User: What stands out at this site on the nuclear transport factor 2 family protein from Lysobacter?
Target: MKKQTEMLMNELLGFAEKMLGEHGEFHPFGGYLKPSGAVVHVGVQSNRESETAQQKIDVMVESFKQLAAQKKAIAFGVVADVKLPQADGGKGDAIKFLLEHQGGYCAEVFFRYEVDDGDVEITDTIAQQGEPLFFTTTH
Starting minibinder: MSKEELEERAKKIKEEVKKEMEKRGSKKKISILYIDIDKGEVYDEVVTAEDLLQILTSNEGISPELLIFMFRLIYFLLKQ

Predicted starting complex, target first:
């Protein structure tokens, strides 16, 4: 269901924008829809000294696979602050989503953004085919 | 950023959350989960902002980074 997945994405996007506006950054986080349609926001705790953004993403992916197998979620989103190549040859800021719905919808969505005095402006949206990660039975 | 700087930021955000709860009420329901990488534990609850704040302050194992995330998220959801 694309509509449910976009509802989840929009909830997570709102929080990412808040974090960017207030702190200038955010560490990878995510969320999921329960079968009831309720949104759960997901953070990652680590006491590891050298934890990377990719390590946080990897832990979320594994945990989300288990939530899917337990039938506790019908859609997932993983959110990261990334750099994307631009037409001028440089790189710019973007919010990246990995999105998957149990019905087979899979997308990667990027929101290019700029921050001006605590205000976040989305300047472009790029959506492309994603790969299934969470609702597979094969590893 | 040092652990001490993260702890101080978390305390400031916690105070902002307390002020916002006074304005908007503490009974708003919030659904939040977190993942503990080292323990492999997942916590999923639907709670009031007040209950969640109590859970976060009574759990000494929560990193300052996760506290910042959780307090800022409570604040964000209270403002909706």
């Amino acid at each position: 269901m694309k509509k449910q997945t976009e509802m989840l994405m929009n909830e997570l996007l709102g929080f990412a924008e808040k974090m960017l506006g207030e702190h200038g950054e955010f560490h990878p986080f995510g969320g999921y829809l329960k079968p009831s349609g309720a949104v759960v926001h997901v953070g990652v705790q680590s006491n590891r000294e050298s934890e990377t953004a990719q390590q946080k993403i990897d832990v979320m992916v594994e945990s989300f696979k288990q939530l899917a197998a337990q039938k506790k979620a019908i859609a997932f989103g993983v959110v990261a602050d990334v750099k994307l190549p631009q037409a001028d040859g440089g790189k710019g800021d973007a919010i990246k989503f990995l999105l998957e719905h149990q019905g087979g919808y899979c997308a990667e969505v990027f929101f290019r953004y700029e921050v001006d005095d605590g205000d976040v402006e989305i300047t472009d949206t790029i959506a492309q085919q994603g790969e299934p990660l969470f609702f597979t039975t094969t590893h | 950023m040092s652990k001490e700087e993260l702890e101080e930021r978390a305390k400031k955000i916690k105070e902002e959350v307390k002020k916002e709860m006074e304005k908007r009420g503490s009974k708003k329901k919030i659904s939040i989960l977190y993942i503990d990488i080292d323990k492999g534990e997942v916590y999923d609850e639907v709670v009031t902002a007040e209950d969640l704040l109590q859970i976060l302050t009574s759990n000494e194992g929560i990193s300052p980074e996760l506290l910042i995330f959780m307090f800022r998220l409570i604040y964000f959801l209270l403002k909706q």

Advisor: A glutamine, target Q45, ends a strand that pairs with the binder's first strand. Nearby, the binder's third helix lies across target F15. Structures and outcomes here are model predictions, and experiments might disagree.

User: Binder F76, in that helix, rests on target G14, F15 and K18. Could F76Y give a tighter hold?

Advisor: Yes, the predicted hold is tighter, and this mutant becomes the incumbent, the design to beat. Tyrosine touches the same residues, leaving no clear role for its hydroxyl.

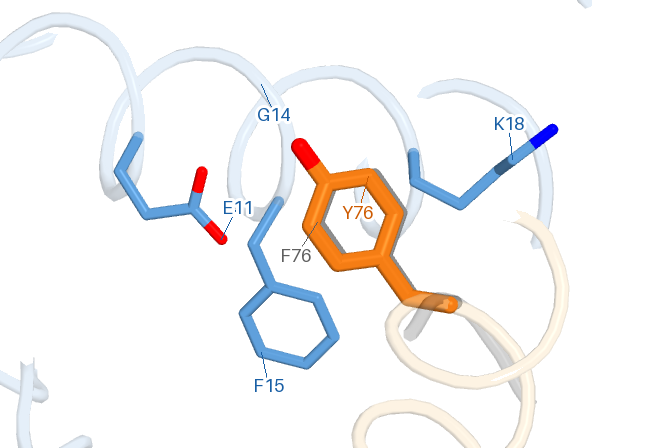
F76Y beside target E11, G14, F15 and K18, with the old side chain gray, the new one orange and the target blue. Each close-up shows one of several predicted models, with close polar atoms joined by dashes; the text follows the consensus of the predictions, so the two can differ.

User: Binder L33 pairs its backbone with target H41 and G43 and touches V42 and L67. After L33M, is binding going down?

Advisor: No, predicted binding goes up, and the incumbent takes this change. Methionine keeps those contacts, and its flexible chain may fit the hydrophobic patch better.

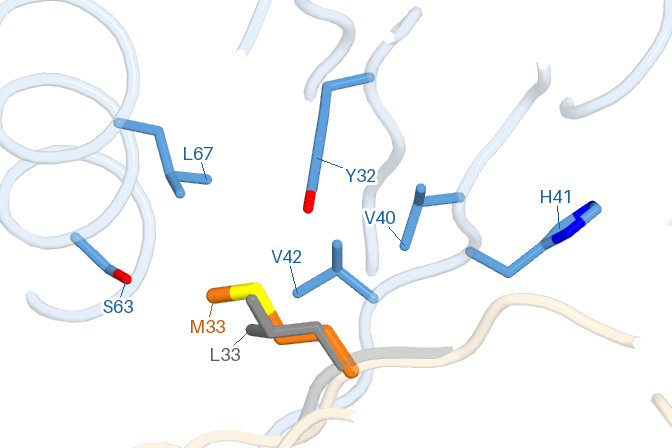
L33M with target H41, V42 and L67.

User: Binder I32 only grazes target V40 and H41. So if I introduce I32V, does binding go down?

Advisor: No, it is predicted to hold steady, and the incumbent stays. Valine is equally peripheral, so the missing methyl probably contributes little.

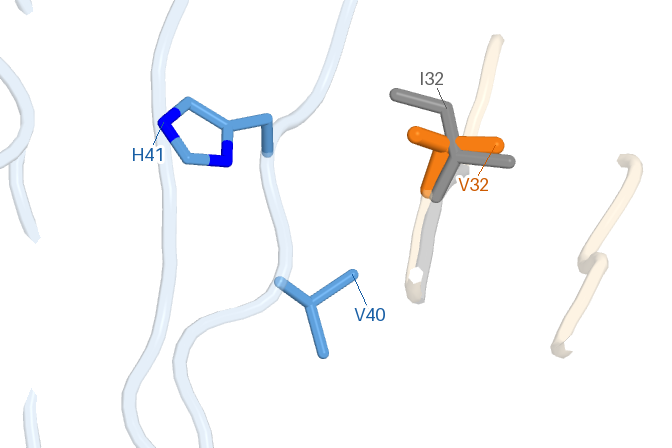
I32V near target V40 and H41.

User: Binder D36 lies against target Q45 and hydrogen-bonds to it. Could D36S tighten the hold?

Advisor: No, the modelled hold is far looser. Serine hardly reaches Q45, and neighboring strand residues lose packing. Aspartate may help seat this stretch.

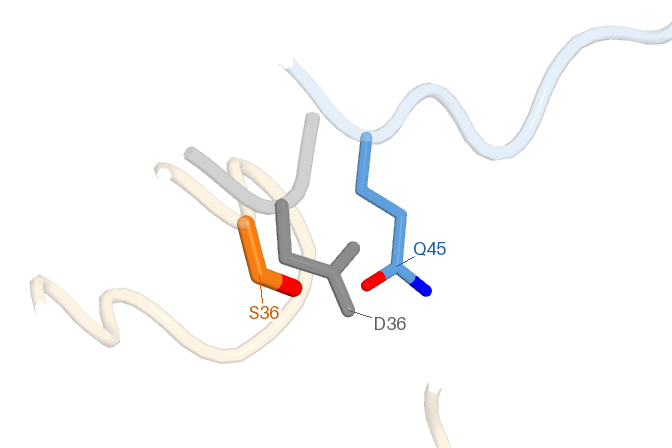
D36S beside target Q45.

User: Binder L66, in the third helix, covers target G43 and Q45. Does L66R lower binding?

Advisor: Yes, predicted binding falls sharply. Arginine instead hydrogen-bonds to the backbone of target S46 and approaches positively charged K56. Lost packing and repulsion are likely costs.

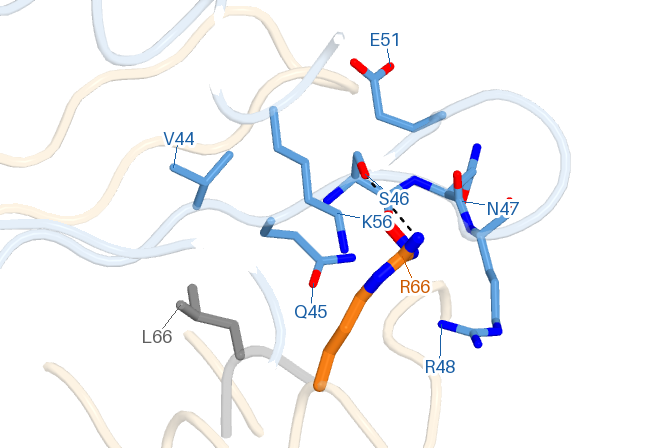
L66R with target Q45, S46 and K56.

User: Binder loop residue D38 touches target S46, hydrogen-bonds to N47 and forms a salt bridge with R48. With D38N, does binding drop?

Advisor: Yes, it drops in the prediction. Asparagine keeps a bond to target N47's backbone and adds one to E51, but loses the salt bridge, suggesting that charge matters.

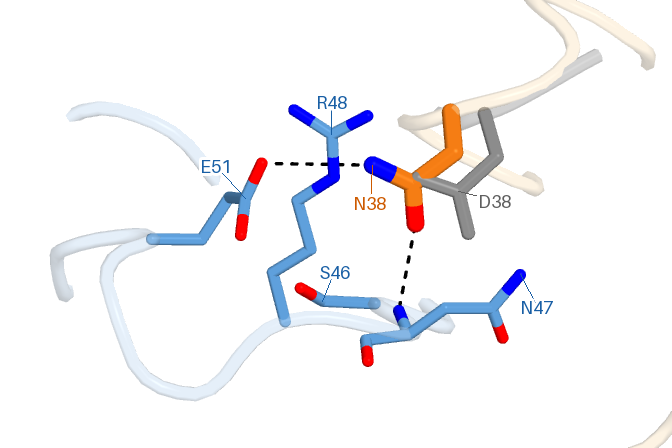
D38N with target N47, R48 and E51.

User: Binder I62, in a loop, just brushes target Q45. Could I62T strengthen the grip?

Advisor: No, the computed grip is much weaker. Threonine also just brushes it, so direct contacts don't explain this. Binder S63 loses its backbone bond to target Q45, perhaps because the loop shifts.

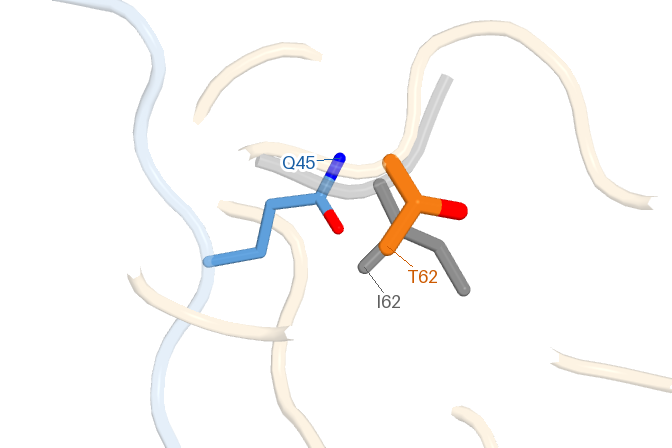
I62T near target Q45.

User: Back at binder D38, with its bonds to target N47 and R48, does D38Y reduce binding?

Advisor: Yes, a large fall is predicted. Tyrosine lies against both and hydrogen-bonds to target E51, which apparently cannot replace aspartate's polar links.

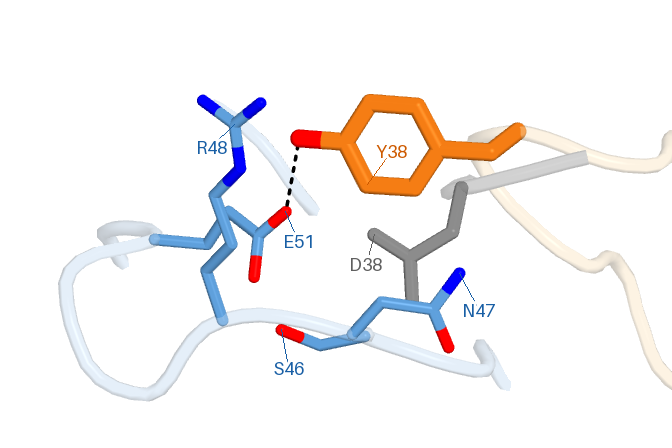
D38Y with target N47, R48 and E51.

User: And if D38P replaces that same aspartate, does binding go down?

Advisor: Yes, steeply in the model. Proline touches target Q45 through R48 without hydrogen bonds or charge pairing. Its rigid ring may also disturb the adjoining strand, where binder I35 loses packing.

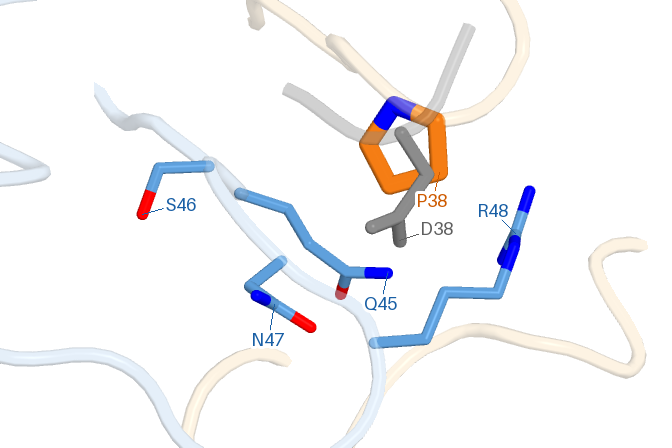
D38P with target Q45, S46, N47 and R48.

User: Binder I35 pairs its backbone with target G43 and Q45 and packs against V59, M60 and S63. Could I35L give a tighter hold?

Advisor: No, a far looser one is expected. Leucine keeps these contacts and adds target V42, so they don't explain the loss. Isoleucine's branching near the backbone may suit the strand better.

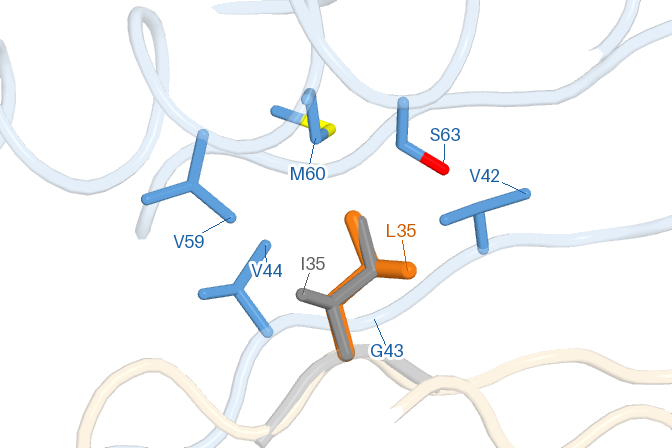
I35L with target V42, V59, M60 and S63.

User: Returning to binder D36 and its bond to target Q45, is binding lower after D36N?

Advisor: Yes, predicted binding is far lower. Despite its similar size, asparagine scarcely meets Q45, suggesting that the carboxylate matters.

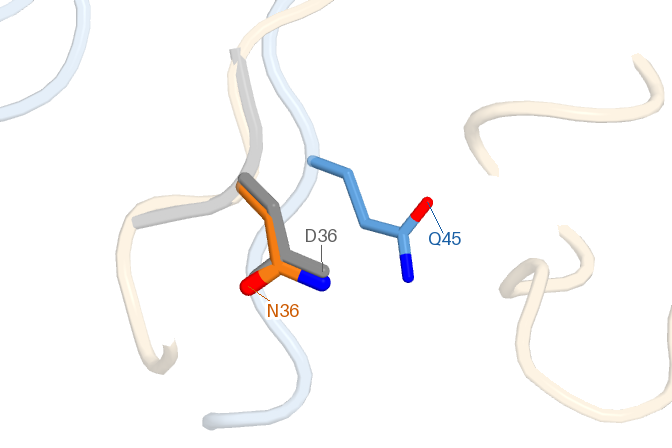
D36N beside target Q45.

User: So if I introduce L66F, where the binder's leucine covers target G43 and Q45, does binding go down?

Advisor: No, it is predicted to rise, making this the incumbent. Phenylalanine keeps both contacts and adds target V44. Glycine has no side chain, which plausibly leaves room for a flat ring. Target Q45 now hydrogen-bonds to binder D38 instead of D36.

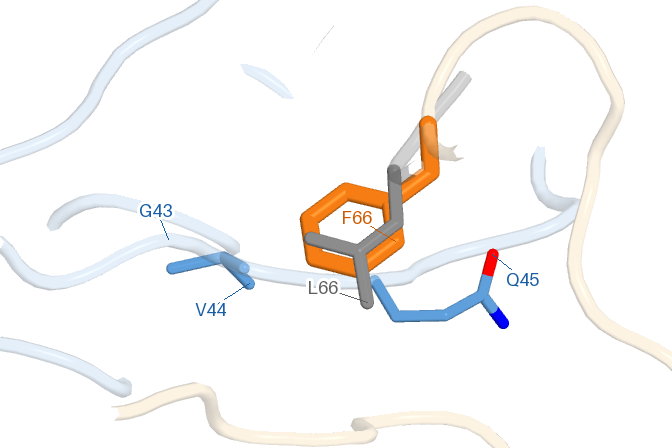
L66F over target G43, V44 and Q45.

User: Binder D36 now simply rests against target Q45. Could D36Q tighten the hold?

Advisor: No, the predicted hold is far looser. Glutamine bonds to Q45, but binder D38 loses its own bond there. Like serine and asparagine, it lacks aspartate's charge, which may matter more than that bond.

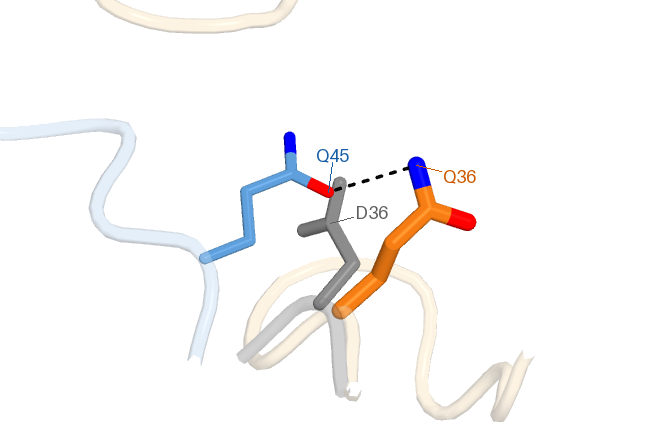
D36Q beside target Q45.

User: Binder M33 pairs with target H41 and G43 and touches V42 and L67. Does M33F lower binding?

Advisor: Yes, modelled binding declines. The ring adds contact with target Y32, but binder positions 31 and 33 both lose backbone bonds to target H41. Its bulk may pry the strands apart.

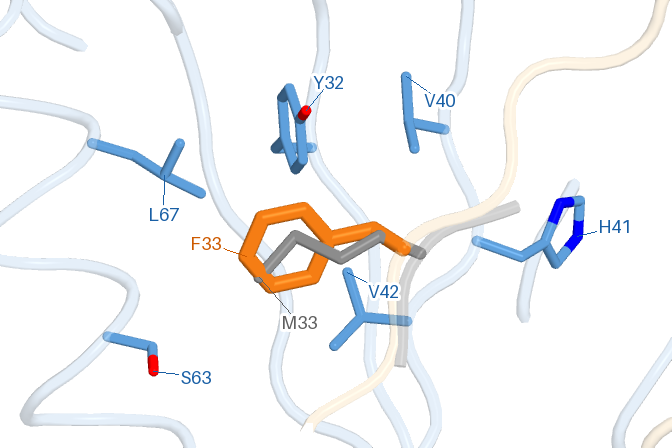
M33F with target Y32, H41, V42 and L67.

User: Binder Y76 sits on target G14 and F15. If I revert it with Y76F, does binding drop?

Advisor: No, predicted binding holds steady, and the incumbent keeps tyrosine. The contacts match, so the hydroxyl seems dispensable here, and its earlier benefit may depend on context.

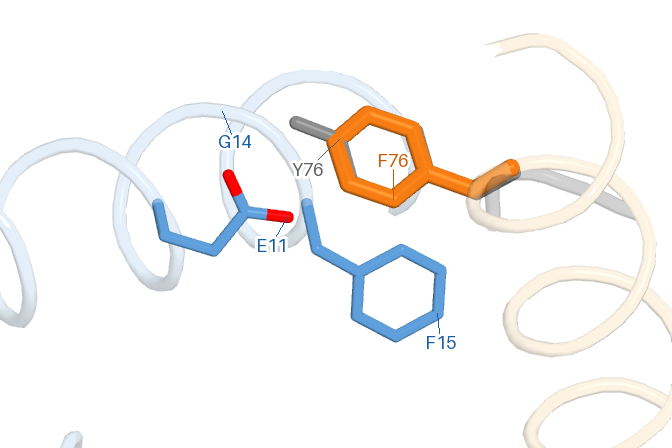
Y76F with target G14 and F15.

User: Binder I32 still only grazes target V40 and H41. Could I32V tighten this incumbent's hold?

Advisor: No, the computed hold stays similar, and isoleucine remains. Valine again makes little contact, which probably explains the tolerance.

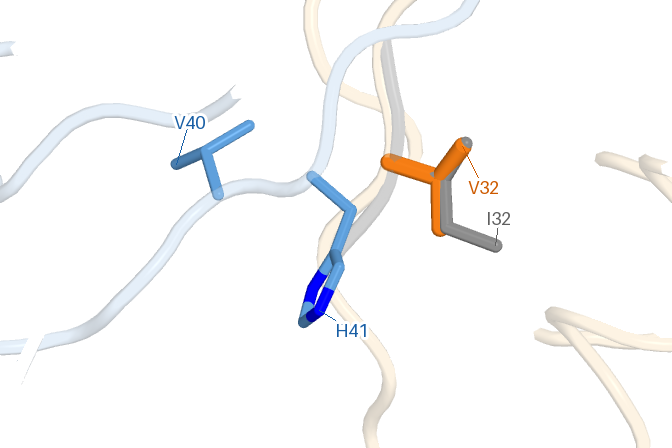
I32V near target V40 and H41.

User: Which design comes out best?

Advisor: The incumbent, L33M+L66F+F76Y, has a confidently modelled interface and is predicted to bind far better than the start.
Final sequence: MSKEELEERAKKIKEEVKKEMEKRGSKKKISIMYIDIDKGEVYDEVVTAEDLLQILTSNEGISPEFLIFMFRLIYYLLKQ

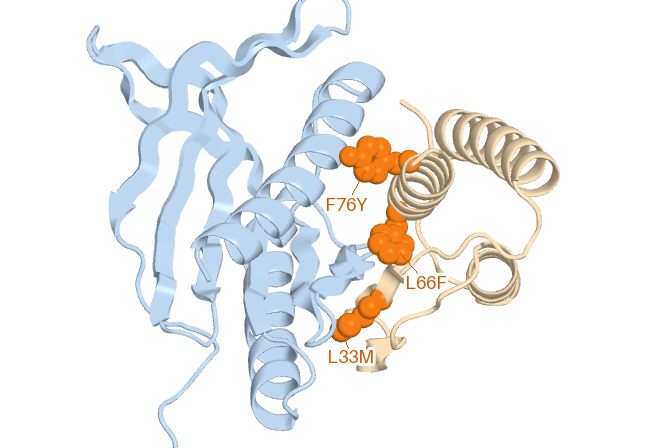
The final complex, with the target pale blue, the binder pale orange and the changed side chains as orange spheres.

User: What does this target want from a binder?

Advisor: The predictions favor a strand paired with target H41, G43 and Q45, with flexible methionine at binder 33 and isoleucine at 35. They favor aspartate at binder 36 and 38, near target Q45 and N47, although the final model doesn't establish that the R48 salt bridge persists. Binder 62 prefers isoleucine to threonine, while 32 accepts isoleucine or valine.

On the binder's helix, they favor phenylalanine at 66, over target G43, and either phenylalanine or tyrosine at 76. Binder F69, R72 and L73 also pack against target F15, with R72 pairing with target E22, though no mutant tests them.

The models argue against positive charge at binder 66, a bulky ring at 33, leucine at 35 and neutral replacements for either aspartate, even those that add a hydrogen bond.